# Mutating a minibinder against a Bacillus cereus group amidase

This site poses a problem of mixed chemistry. Its strands expose aliphatic and aromatic side chains among arginines, while the adjoining loops carry lysines and serines. A binder has to cover the greasy surface without leaving nearby polar groups short of partners. The target is an N-acetylmuramoyl-L-alanine amidase from the Bacillus cereus group, possibly a single domain of it.

Target sequence: MDSSIVGKRVVSKVSNLRFYDSPSWQEKDVAGSVDAGLGFTVDAKVTVNGSSQYKVHNSKGKTYYVTTNEAYVYVR

Starting binder, 75 residues: SPPWDEPEDPDMRAMVKFLKQMHAEAKKDPKQKKKIAAKYLKKLLKMVAKMSKENPRDARILFTAARKEVLAAPN

A model of the two together, with the target as the first chain:
Amino acid sequence: MDSSIVGKRVVSKVSNLRFYDSPSWQEKDVAGSVDAGLGFTVDAKVTVNGSSQYKVHNSKGKTYYVTTNEAYVYVR
Amino acid sequence: SPPWDEPEDPDMRAMVKFLKQMHAEAKKDPKQKKKIAAKYLKKLLKMVAKMSKENPRDARILFTAARKEVLAAPN
């Protein structure tokens, strides 16, 4: 686990980037979407069915999961 | 209230607001897509130039992303 990104922001590079309620890629687990420039605070990187997600939270402490794919997000 | 937080960085907040405004205008008037794209591309270049002074990496990444959205905005 790369702890150098913990506490940094993961930011969408695209419109309608989906984020999930759980470590999942299934549509039923989608919690919402964010447009470019929006994002979350990184807690960890987790593996989901052979691909990775960032485990993240908002300022209210709610946990979500987003892709780590640099085509869609970057960490600032 | 939305599950995401507003960015604390003023330049990032400005970028998010810019994209929200562009999408709202494009949704209202899809027949004016070329005019809207030209208007917002000019604004994007000015915003990115300002952002580049303090946040050059963010400016580079988000310029690429926002340019795609502006050029595709009215479907």

Every structure and outcome here is computed, and none is measured at the bench.

The binder has an N-terminal loop and three helices. In the loop, P3 rests against target F19 and Y64, W4 covers target V34, L38 and F40, and D5 hydrogen-bonds to target S59. Helix 1 sets V16 against target G37 and L38, while helix 3 runs along target K13, S15, Y74 and R76. Each design is compared with the incumbent, the best one so far.

## Design 1: I61→W

Once I61→W is in place, the binder is predicted to hold the target far more loosely. In helix 3, I61 lies against target K13 and Y74, whereas the tryptophan variant cannot be placed reliably. The indole may be too bulky for that space. The starting design stays.

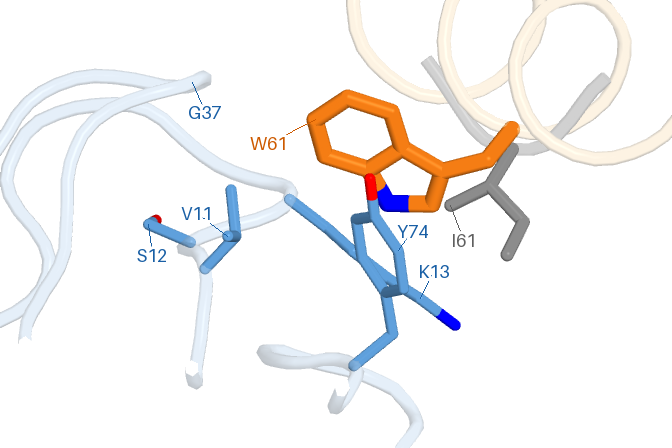
I61→W near target V11, K13 and Y74, with the old side chain gray, the new one orange and target residues blue. In every panel, a dashed line is a polar contact in that particular model; the description keeps to bonds found in a majority of the models.

## Design 2: I61→L

With I61→L applied, predicted binding is sharply reduced, and the mutation is dropped. No dependable bound arrangement emerges. Leucine matches isoleucine in size and greasiness but branches farther from the backbone, which suggests that the surface at target K13 and Y74 is sensitive to shape.

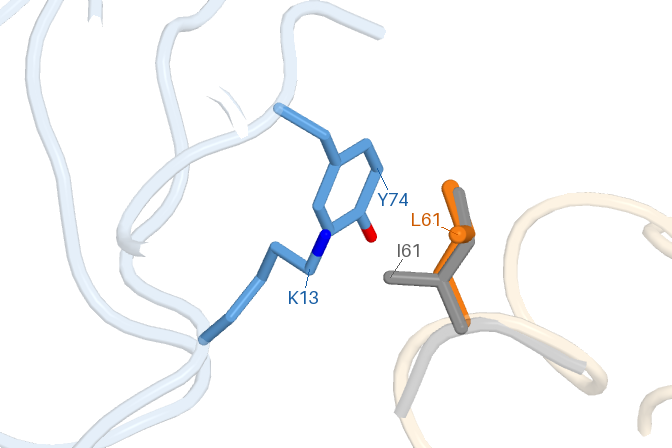
I61→L beside target K13 and Y74.

## Design 3: P3→Y, W4→Y, D5→T

P3→Y, W4→Y and D5→T likely make a far looser binder, as modelled. They replace the loop residues that meet the target's aromatic and aliphatic surface and its S59, and the variant's position is uncertain. Altered ring shapes or the missing carboxylate could be responsible, but no mutation is isolated. None is kept.

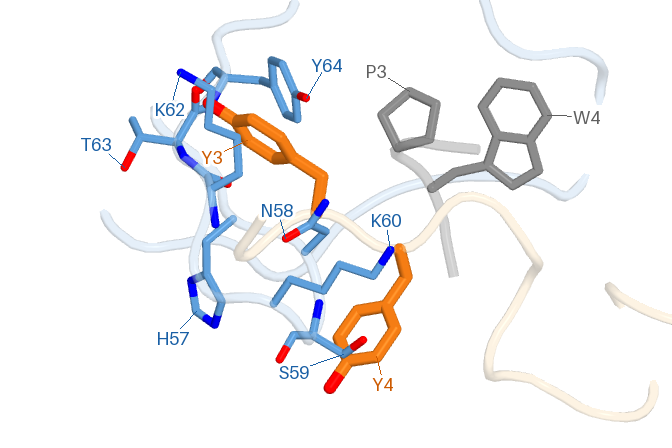
P3→Y and W4→Y overlaid on the earlier pose, near target N58, S59 and Y64.

## Design 4: H23→K, K42→A, K68→A

Under H23→K, K42→A and K68→A, predicted affinity moves far upward, and all three enter the incumbent. In helix 1, H23 has no steady partner, but K23 forms a salt bridge with target D35. Positions 42 in helix 2 and 68 in helix 3 lack steady target contact before and after.

Elsewhere, binder D5 gains a backbone hydrogen bond with target G39, and binder E6 engages target R9 and L38. The bridge from binder D9 to target R76 goes, as do the contacts of binder M12 with target G37 and binder L19 with target A36. A long, positive lysine suits an exposed aspartate, though its contribution cannot be separated from that of the alanines.

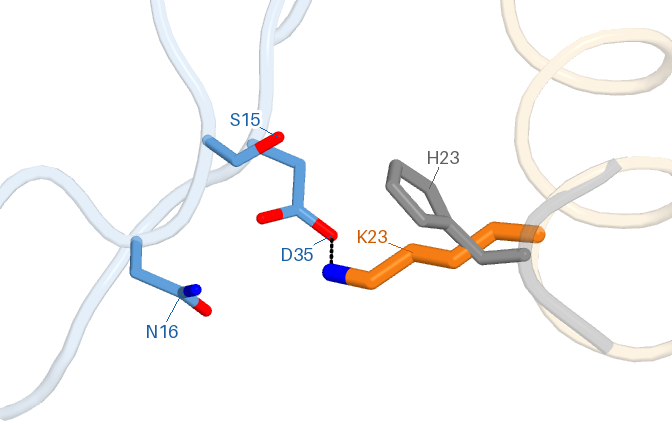
H23→K with target S15, N16 and D35.

## Design 5: D9→E, L62→Q, E69→Y

Once D9→E, L62→Q and E69→Y are introduced, modelled binding is far weaker. In the incumbent, loop residue D9 grazes target R76, while in helix 3 L62 meets target A36 and E69 hydrogen-bonds to target S15. The variant has no reliable placement and is discarded. A polar amide at a nonpolar contact is one possible cause.

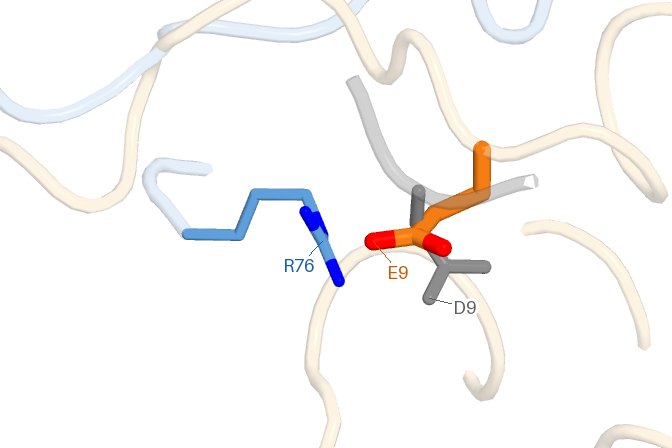
D9→E overlaid on the earlier pose, near target R76.

## Design 6: E8→R, D9→Q, E69→V

With E8→R, D9→Q and E69→V applied, binding is expected to be greatly reduced. Loop residue E8 pairs with target R9, so an arginine there may be repelled. Q9 removes a charge near target R76, and the V69 side chain cannot hydrogen-bond to target S15. These remain inferences, since the new complex is poorly defined. The incumbent stands.

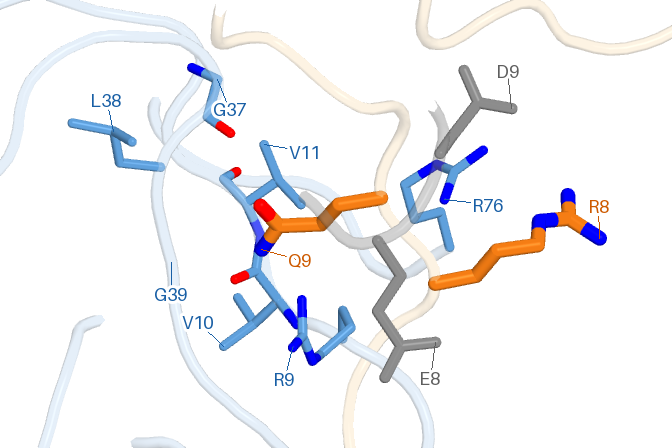
E8→R and D9→Q overlaid on the earlier pose, near target R9, L38 and R76.

## Design 7: K27→R, A42→K, L44→F

K27→R, A42→K and L44→F make what is predicted to be a far looser binder, and are set aside. Position 27 in helix 1 and positions 42 and 44 in helix 2 have no steady target contact in the incumbent, yet the variant no longer docks convincingly. The contacts do not explain this.

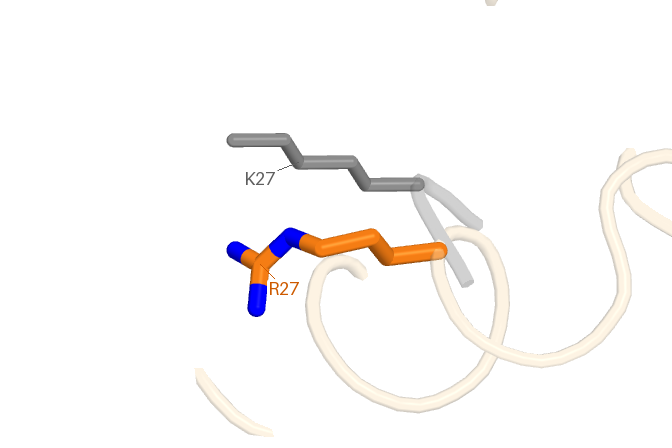
K27→R overlaid on the earlier pose, with no target residue close enough to draw.

## Design 8: P56→A

Under P56→A, computed affinity moves upward, and the mutation is carried forward. Neither residue at this helix 3 position contacts the target steadily. Binder L62 now settles against target G37 and Y74, and binder K23 hydrogen-bonds to target S15. Meanwhile binder E6 loses its hold on target R9 and L38, and binder E8 its bridge to target R9. Alanine restores a backbone NH and favors helices, so it may help helix 3 seat.

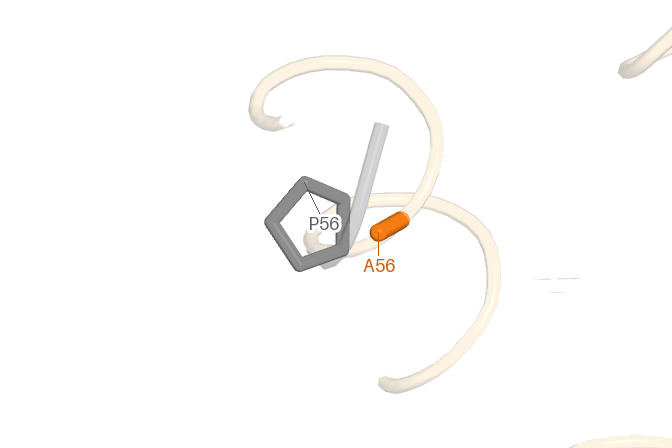
P56→A, with no target residue close enough to draw.

## Design 9: P7→Q, D9→Y, E54→Y

Once P7→Q, D9→Y and E54→Y are made, the predicted grip is far looser, so the incumbent remains. Loop residue P7 only brushes target G37 and L38, and neither D9 nor E54, in helix 3, has a steady partner. The variant's placement is unresolved, and these sparse contacts offer little explanation.

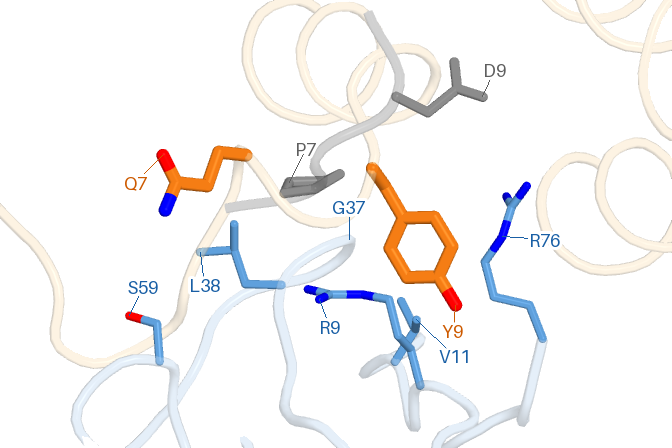
P7→Q and D9→Y overlaid on the earlier pose, near target R9, G37, L38 and R76.

## Design 10: M12→Y, E54→D, L62→A

With M12→Y, E54→D and L62→A applied, modelled binding is much reduced. In helix 1, M12 skims target Y74 and R76, whereas Y12 lies against target L38. D54 gains a salt bridge to target R76, but A62 only grazes target A36 and G37, giving up leucine's contact with target Y74.

The binder shifts. Its R57 and D58 gain contacts with target Y74, while its S1, W4 and D5 lose their links to target K60, F40 and G39, respectively. The gains apparently fail to repay the losses, and the set is dropped.

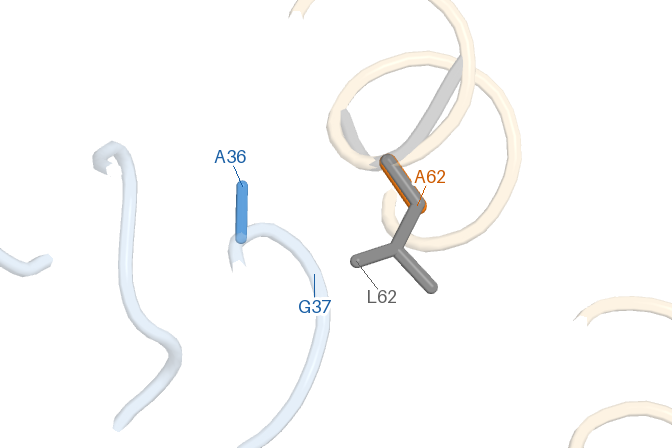
L62→A near target A36 and G37, with the old binder overlaid on the new pose.

## Design 11: K23→F, E54→W, L62→K

K23→F, E54→W and L62→K likely give a far looser binder, by this prediction. Phenylalanine cannot reproduce the hydrogen bond from K23 to target S15, W54 adds bulk where there is no steady contact, and K62 brings charge to where leucine covers target G37 and Y74. Any of these could matter, but there is no trustworthy complex to inspect. None is retained.

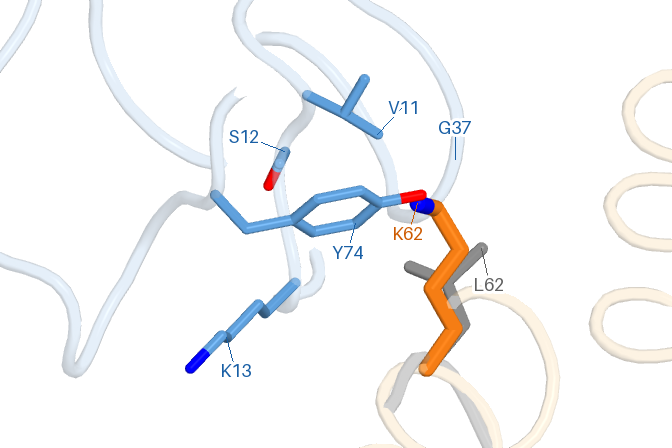
L62→K overlaid on the earlier pose, near target K13, G37 and Y74.

## Design 12: E54→D

Under E54→D, predicted affinity hardly moves, and E54 stays. Neither acid holds the target steadily here, though binder D5 gains a backbone hydrogen bond to target R9. This suggests that the loss in design 10 comes from M12→Y, L62→A or the combination of mutations.

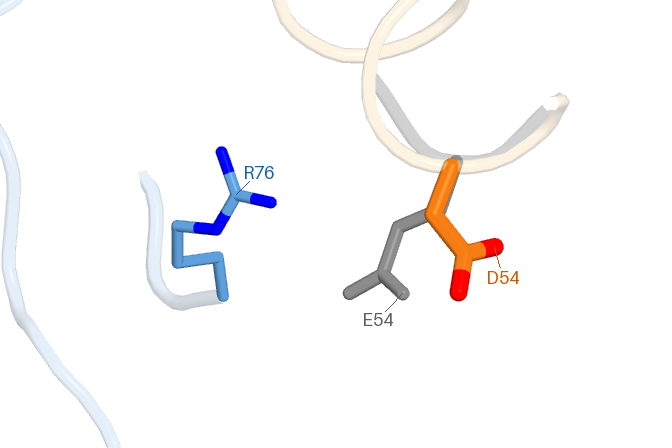
E54→D near target R76.

## Design 13: R13→Q

Once R13→Q is in place, the binder is predicted to bind more tightly, and this design becomes the incumbent. Position 13 in helix 1 has no steady target contact with either side chain, but binder E6 regains its contact with target L38. Shedding positive charge may suit a site rich in arginine and lysine, although no direct contact shows this.

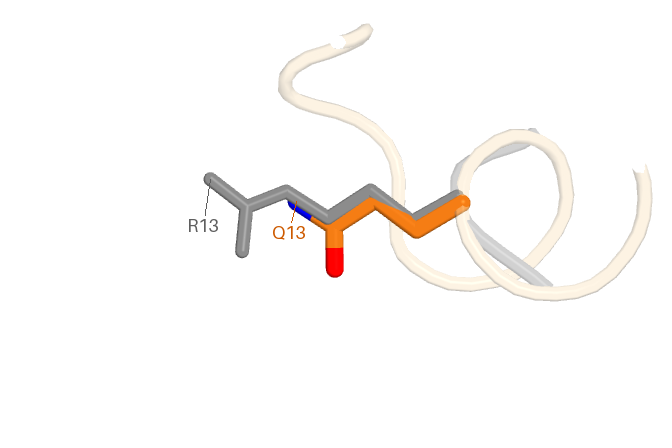
R13→Q, with no target residue close enough to draw.

## Design 14: P3→N, D29→N, S52→K

With P3→N, D29→N and S52→K applied, computed binding is greatly reduced. P3 rests on target F19 and Y64 and makes a backbone hydrogen bond to target N58, whereas N3 merely brushes target A31, N58 and Y64. Loop positions 29 and 52 remain without steady partners.

The binder shifts, its E8 reaching target S59 and its E54 lying against target R76, while its S1, D5 and E6 lose contacts. Poorer packing at position 3 is a plausible cause, though not an isolated one. The incumbent is unchanged.

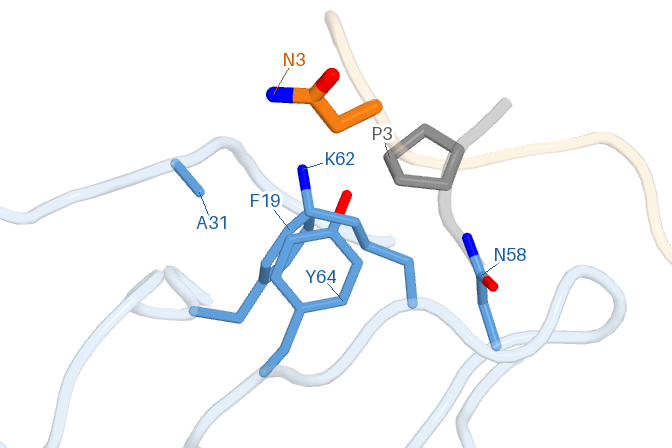
P3→N with target F19, A31, N58 and Y64.

## Design 15: D58→E

D58→E likely leaves the modelled binder neither tighter nor looser. In helix 3, either acid lies against target Y74 and forms a salt bridge with target R76. Glutamate adds a hydrogen bond to target Y74, while binder N55 loses its own to target R76. The exchange appears even, and D58 is retained.

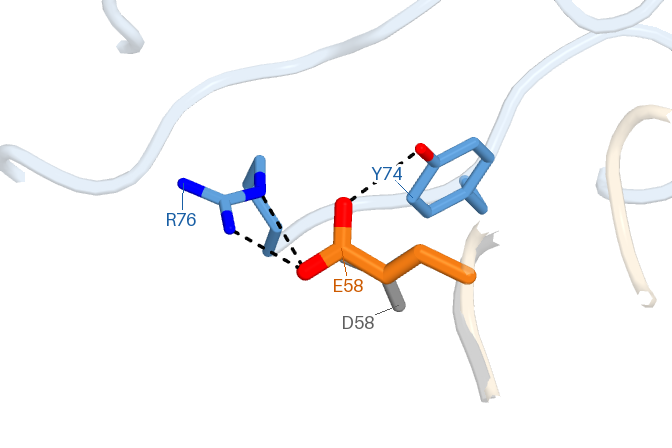
D58→E beside target Y74 and R76.

## Design 16: P3→E

Under P3→E, expected affinity stays about level, so P3 remains. Glutamate preserves the contacts with target F19 and Y64 and the backbone bond to target N58, adding a hydrogen bond to target Y64. Covering these rings seems to matter more than proline's rigidity.

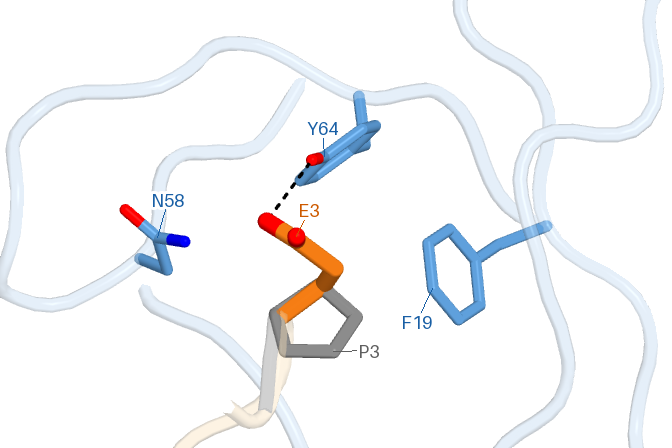
P3→E with target F19, N58 and Y64.

## Design 17: E54→Q

Once E54→Q is introduced, the binder is predicted to bind about as before. In this incumbent E54 forms a salt bridge with target R76, which neutral Q54 only skims. That bridge seems dispensable, perhaps because binder D58 already pairs with the arginine. E54 is kept.

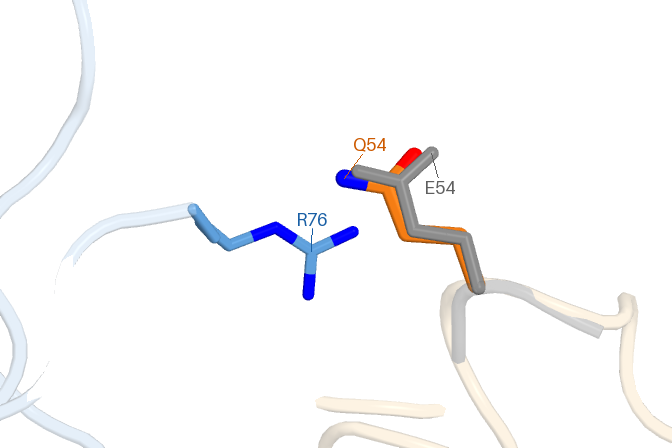
E54→Q near target R76.

## What this target wants

Design 13 is the best overall, carrying R13→Q, H23→K, K42→A, P56→A and K68→A. It is predicted to be far better than the start, with a confidently modelled interface.

Final binder: SPPWDEPEDPDMQAMVKFLKQMKAEAKKDPKQKKKIAAKYLAKLLKMVAKMSKENARDARILFTAARAEVLAAPN

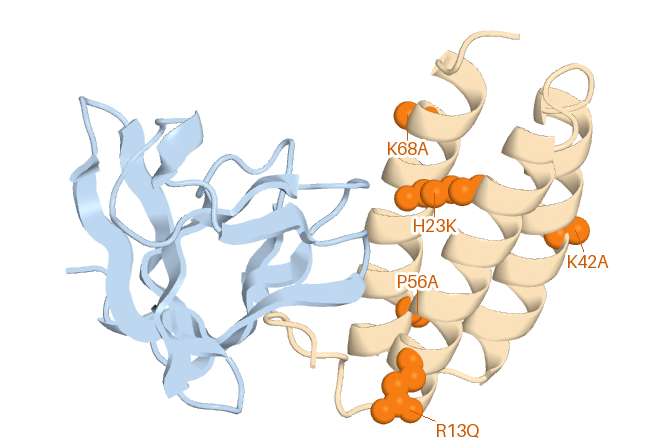
The final complex, with the target pale blue, the binder pale orange and side chains that differ from the start as orange spheres.

The predictions favor a binder that holds the site with both its N-terminal loop and helix 3. In the loop, position 3 covers target F19 and Y64, a role that proline and glutamate both fill. The large aromatic W4 spans target V34, L38 and F40, acidic D5 engages target R9, G39 and S59, and S1 hydrogen-bonds to target K60.

In helix 3, the favored arrangement has isoleucine at 61 against target K13 and Y74, nonpolar L62 and small A65 alongside, either acid at 58 for target R76, and E69 hydrogen-bonding to target S15. Position 54 accepts glutamate, aspartate or glutamine. Helix 1 contributes nonpolar V16 against target G37 and L38, and K23 as a hydrogen-bond donor to target S15. Without steady contacts of their own, alanine at 56 and glutamine at 13 each improve predicted binding.

The predictions argue most directly against tryptophan or even leucine at binder position 61. Less certainly, because the mutations come in groups, they disfavor shrinking L62 or making it polar, removing the carboxylate at 69, and changing several residues of the N-terminal loop at once.